The target was a DUF3299 domain-containing protein from Betaproteobacteria.

Target sequence: MGLPPAFGQTFGSPVPPGIGGHNGLPGTQPPLPEVKGGLSWDELAKVTPVRSGNRVVPQFDKGVLNLNGRDIRIAGFMMPLSAAAQQTHFLLTVTPQTCSFCVPAGPEGMIEVKTKAPVRMTFDPVVLSGKFAVLPNDPNGLYYRLTEAQPSK

Starting nanobody, numbered sequentially rather than by an antibody scheme: QVQLQESGGGLVQAGGSLRLSCAVSGSISSIFYMGWYRQAPGKQREFVASILILGATFYRDSVKGRFTISRDNAKNTVYLQMNSLKPEDTAVYYCNARLYVVSSGGKFGEYWGQGTQVTVSS

All structures and binding changes described here were predicted by computation, not observed in experiments.

## Mutant 1: positions 58 and 111

With F to Q at position 58 (CDR2) and Y to R at position 111 (CDR3), the binder's predicted hold stayed about the same. Position 58 traded a faint contact with target P80 for packing against target F101, while position 111 stopped grazing target T10. The binder adopted a different pose, and the starting design remained the current lead.

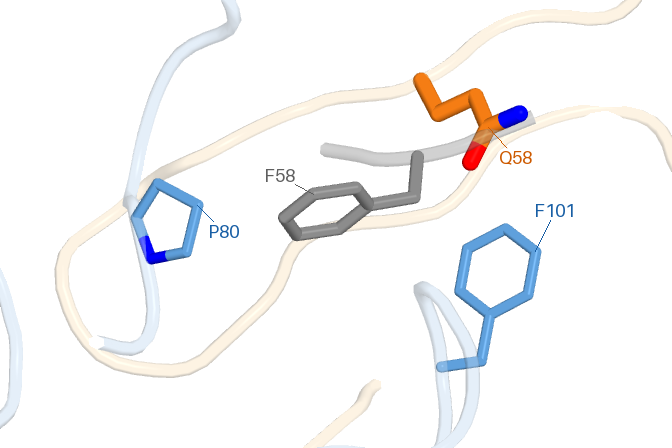
F to Q at position 58 near target P80 and F101, with the old side chain gray, the new one orange and target residues blue. The close-ups each come from a single predicted structure, whose polar contacts are dashed; some don't hold up in repeat predictions, and the text doesn't count them.

## Mutant 2: positions 30, 58 and 108

S to D at position 30 (CDR1), F to N at 58 and F to Y at 108 (CDR3) appeared to boost predicted binding. S30 had only brushed target N140 and G141, whereas D30 formed a salt bridge with target R55. N58 packed against target Q97 and hydrogen-bonded to its backbone, which a phenyl ring cannot do. Y108 just reached target P104. The new polar pairings plausibly helped, though neither was tested alone. This mutant became the current lead.

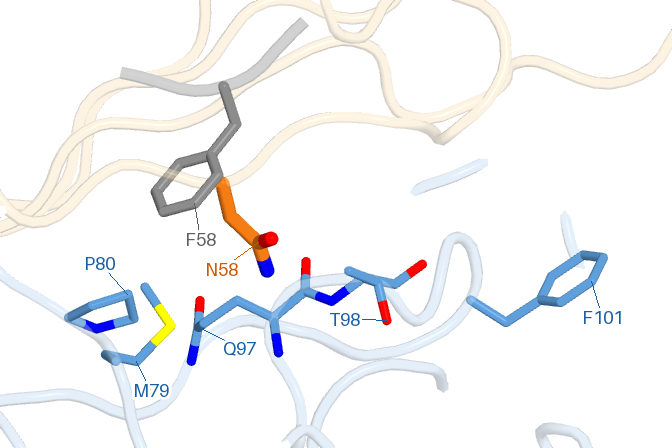
F to N at position 58 near target P80 and Q97.

## Mutant 3: positions 50, 54 and 106

With S to I at position 50, L to T at 54 (both CDR2) and G to A at 106 (CDR3), predicted affinity fell sharply. No reliable pose emerged. L54 had nestled against target L81, E112, N140 and L142, and a shorter, polar threonine might have filled that site poorly. The other substitutions could also have contributed, and none was kept.

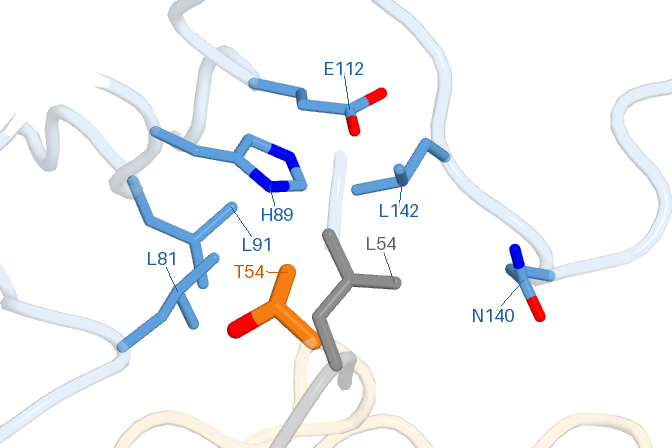
L to T at position 54, overlaid on the earlier design's pose, near target L81, E112, N140 and L142.

## Mutant 4: positions 29 and 58

Given S to T at position 29 (CDR1) and N to Q at 58, the binder's modelled grip tightened. The longer Q58 preserved the packing and backbone hydrogen bond at target Q97. T29 actually lost serine's hydrogen bond to the target V56 backbone, leaving only light contacts. However, the pose shifted and binder Y100 gained a hydrogen bond to target E108, so the benefit may have been indirect. This became the current lead.

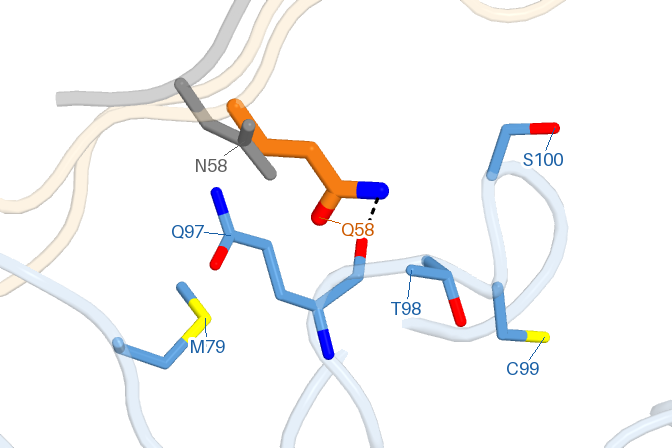
N to Q at position 58 near target Q97.

## Mutant 5: positions 52, 58 and 98

L to R at position 52 (CDR2), Q to F at 58 and R to W at 98 (CDR3) appeared to compromise predicted binding severely. L52 had packed against target M79, L91 and M110, a hydrophobic patch ill suited to a charge; arginine retained only M79. F58 lost the bond to target Q97, and W98 lost the packing on target V103. The current lead stood.

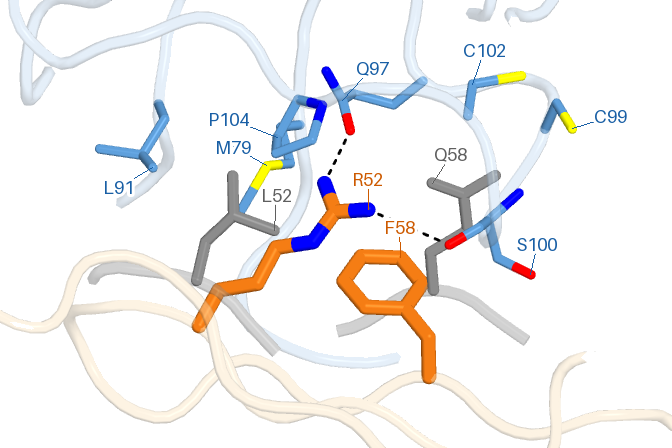
L to R at position 52 and Q to F at 58 near target M79, L91 and Q97.

## Mutant 6: positions 58, 101 and 110

With Q to F at position 58 and, in CDR3, V to I at 101 and E to W at 110, computed affinity dropped steeply. F58 packed against target M79, P80 and Q97 without the hydrogen bond, and I101 no longer brushed target V56. Previously idle position 110 gained packing on target V103 and P104 and a backbone bond to target S13. Yet binder I53, A56 and Y100 lost established contacts, which the new ones apparently could not replace. The mutant was dropped.

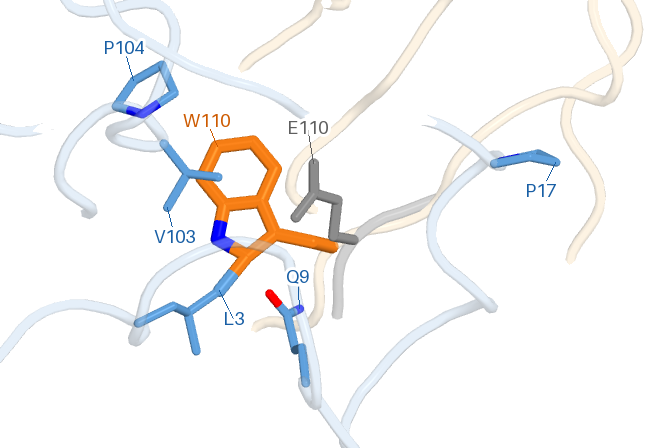
E to W at position 110 near target V103 and P104.

## Mutant 7: positions 58 and 102

Once Q to F at position 58 and V to A at 102 (CDR3) were present, the predicted hold loosened greatly. F58 again offered packing without the bond to target Q97. V102 had rested against target R51, N54, R55 and V56, a stretch the smaller alanine only skimmed. Either loss could have mattered, and neither substitution was retained.

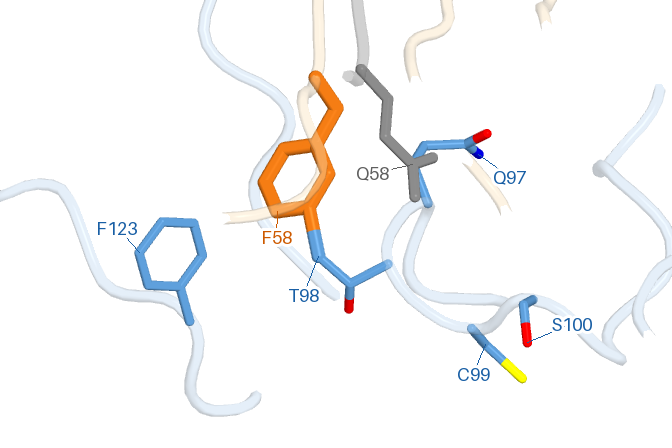
Q to F at position 58 near target Q97, T98 and F123.

## Mutant 8: positions 29, 32 and 102

T to H at position 29, F to L at 32 (CDR1) and V to Q at 102 appeared very damaging to predicted binding. H29 and Q102 both hydrogen-bonded to target R51, but valine's packing disappeared, as did binder G105's backbone bond to that arginine. F32 had covered target G106, P107 and M110; leucine reached only P107. The new hydrogen bonds seemed poor compensation, and the current lead remained.

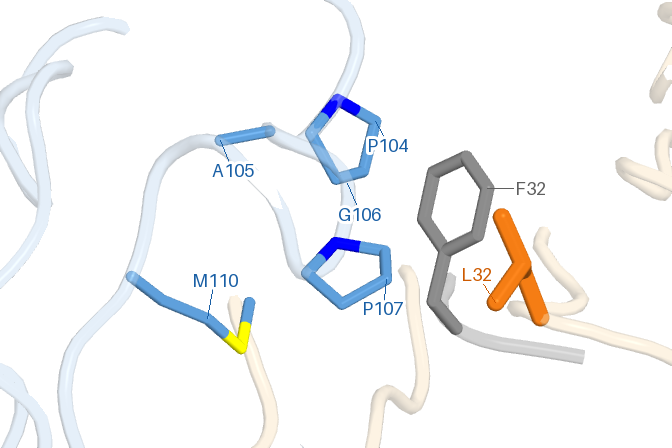
F to L at position 32 near target G106, P107 and M110.

## Mutant 9: positions 30, 100 and 106

With D to S at position 30, Y to E at 100 (CDR3) and G to R at 106, predicted affinity stayed roughly where it was. The salt bridge to target R55 vanished. Y100's packing on target P49, V56 and P107 and bond to E108 gave way to packing and hydrogen bonding with target Y143. R106 found no stable partner. New bonds from binder K107 to the backbone of target A45 and V47 may have offset the losses. The current lead was unchanged.

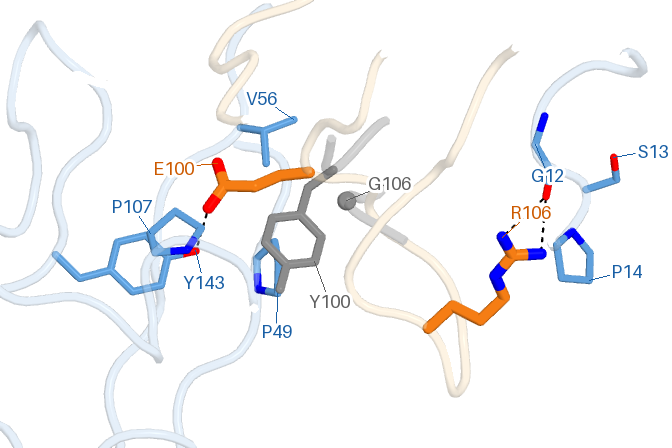
Y to E at position 100 and G to R at 106 near target P49, V56, P107 and Y143.

## Mutant 10: positions 33 and 100

Given Y to F at both position 33 (CDR1) and position 100, the modelled grip loosened. Both rings kept their packing, F33 on target P104 and F100 on target P49, V56 and P107. Removing the hydroxyl at 100 abolished the bond to target E108, a plausible but unisolated cause, since binder V102 also left target R55. Both tyrosines stayed in the current lead.

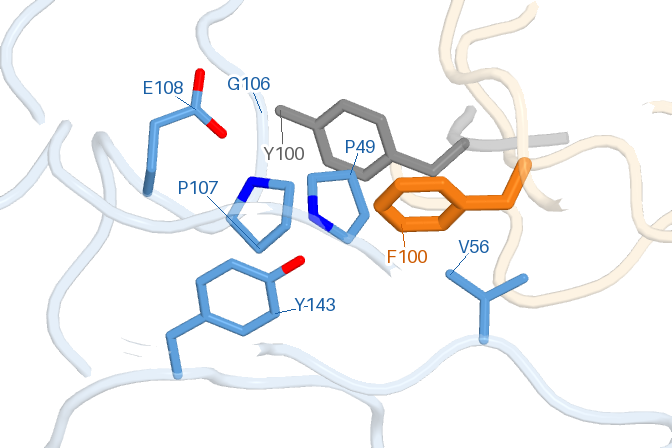
Y to F at position 100 near target P49, V56, P107 and E108.

## Mutant 11: positions 54, 107 and 111

L to V at position 54, K to S at 107 (CDR3) and Y to W at 111 appeared to weaken predicted binding drastically. The binder could not be placed with confidence. Of the replaced residues, only L54 had made steady target contacts, suggesting that valine, although hydrophobic, fitted its site poorly. Nothing was carried forward.

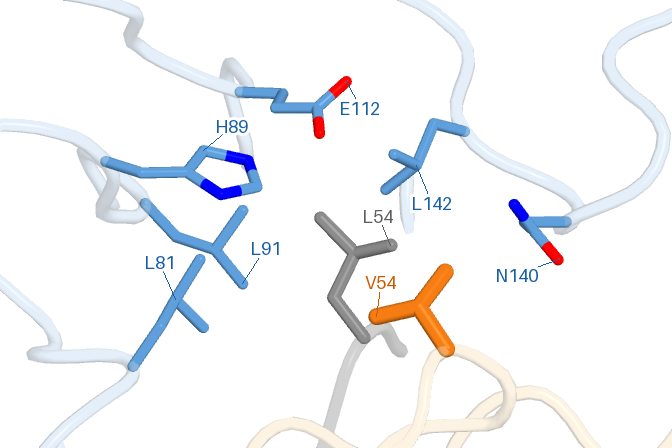
L to V at position 54 near target L81, E112, N140 and L142.

## Mutant 12: positions 54, 100 and 110

With L to Y at position 54, Y to L at 100 and E to Y at 110, computed affinity fell far. Y54 stayed in leucine's site, adding target H89 and a hydrogen bond to target E112, but binder neighbours I53 and A56 lost packing, perhaps displaced by its bulk. L100 kept only target V56. Y110 gained backbone bonds to target F11 and S13 and packing on V103 and P104, without rescuing the mutant, which was discarded.

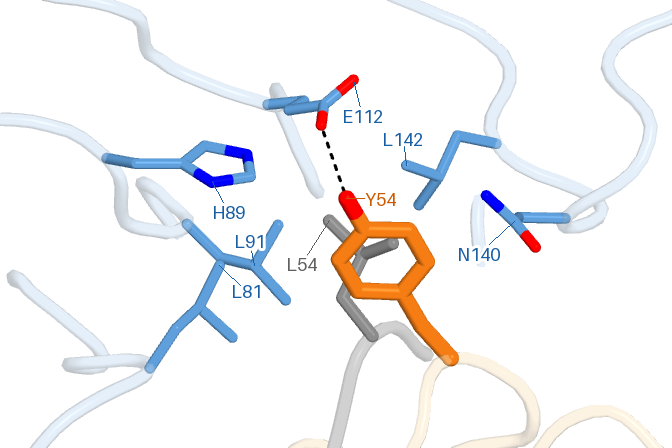
L to Y at position 54 near target L81, H89, E112 and L142.

## Mutant 13: positions 53, 98 and 100

Once I to F at position 53 (CDR2), R to K at 98 and Y to N at 100 were present, the predicted hold loosened considerably. F53 and K98 kept the old contacts, adding target G141 and P104 respectively. N100 bonded to target Y143 instead of E108 and lost P49 and V56, while binder V102 and G105 also lost contacts. A loosened CDR3 was a possible explanation. The current lead was kept.

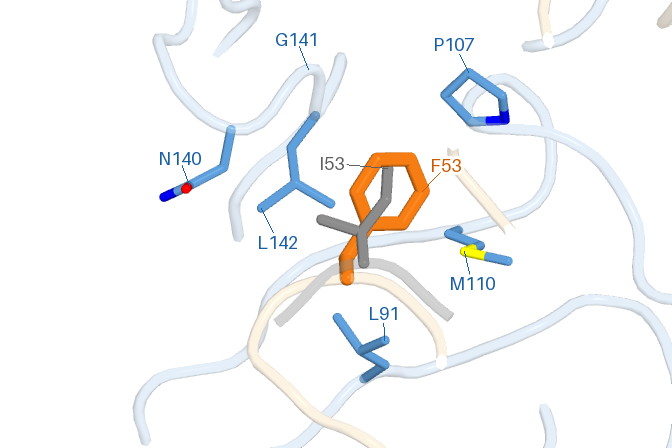
I to F at position 53 near target P107, M110, G141 and L142.

## Mutant 14: positions 54, 106 and 107

L to F at position 54, G to L at 106 and K to R at 107 appeared to harm predicted binding severely. No dependable pose was found. G106 had only grazed the target and had accepted arginine in mutant 9, while K107 lacked a steady partner. Suspicion therefore fell on the rigid ring in L54's site, without proof. The mutant was set aside.

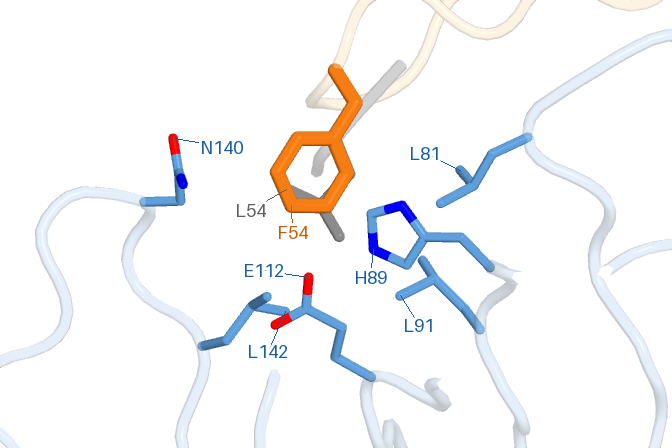
L to F at position 54 near target L81, E112, N140 and L142.

## Mutant 15: positions 30 and 102

With D to F at position 30 and V to P at 102, predicted affinity fell. F30 exchanged the salt bridge to target R55 for packing on target P107, M110, G141 and L142. P102, which would constrain the loop, retained only target V56. The binder took a different pose, complicating any attribution, and the current lead stayed.

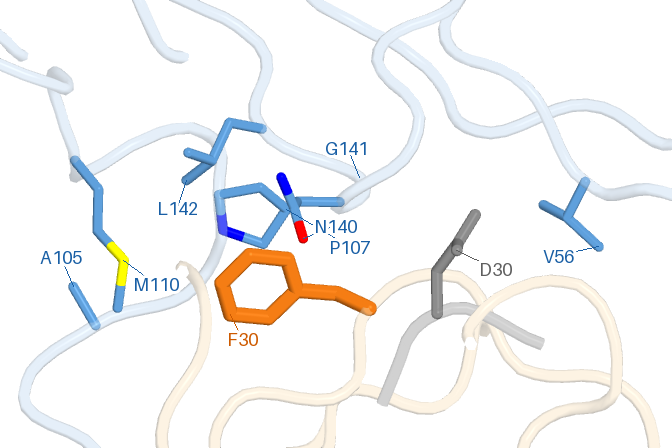
D to F at position 30 near target P107, M110, G141 and L142.

## Mutant 16: positions 56, 100 and 102

Given A to F at position 56 (CDR2), Y to R at 100 and V to E at 102, the modelled hold weakened greatly. No credible pose remained. Little A56 had sat against target M79 and L91, where a ring may not have fitted, and two CDR3 packing residues had become charged at once. These substitutions were not kept.

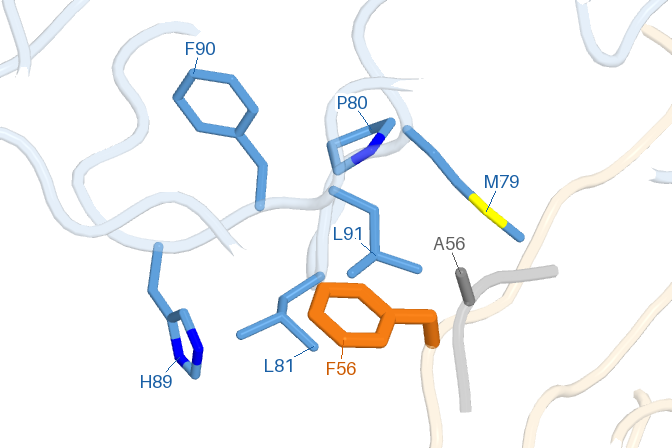
A to F at position 56 near target M79 and L91.

## What the predictions favored

The best design was mutant 4, carrying S to T at position 29, S to D at 30, F to Q at 58 and F to Y at 108. Its predicted binding was far better than the starting design's, with moderate confidence in the interface.

Final sequence: QVQLQESGGGLVQAGGSLRLSCAVSGSITDIFYMGWYRQAPGKQREFVASILILGATQYRDSVKGRFTISRDNAKNTVYLQMNSLKPEDTAVYYCNARLYVVSSGGKYGEYWGQGTQVTVSS

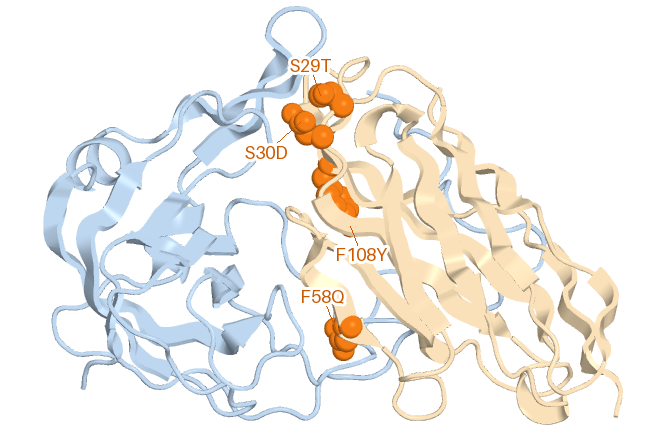
The whole final complex, with the target pale blue, the binder pale orange and side chains differing from the start as orange spheres.

The predictions favored a hydrophobic CDR2, with binder L52, I53, L54 and a small A56 covering target M79, L81, L91, M110 and L142. Alongside it, they favored aromatic binder F32 against target P107 and Y33 against P104. In CDR3, Y100 supplied both a ring and a hydroxyl, and compact V102 fitted against target R51 and N54 to V56. The preferred polar partners were an acid at binder position 30 for target R55 and an amide at 58 for the target Q97 backbone.

The changes to avoid, by these predictions, were replacing binder L54 or V102, placing a charge at 52 or bulk at 56, restoring F58, and gaining peripheral contacts at the expense of central packing. Because substitutions always came in groups, these preferences remained inferences, and mutant 9 suggested that D30 and Y100 could be replaced when other contacts compensated.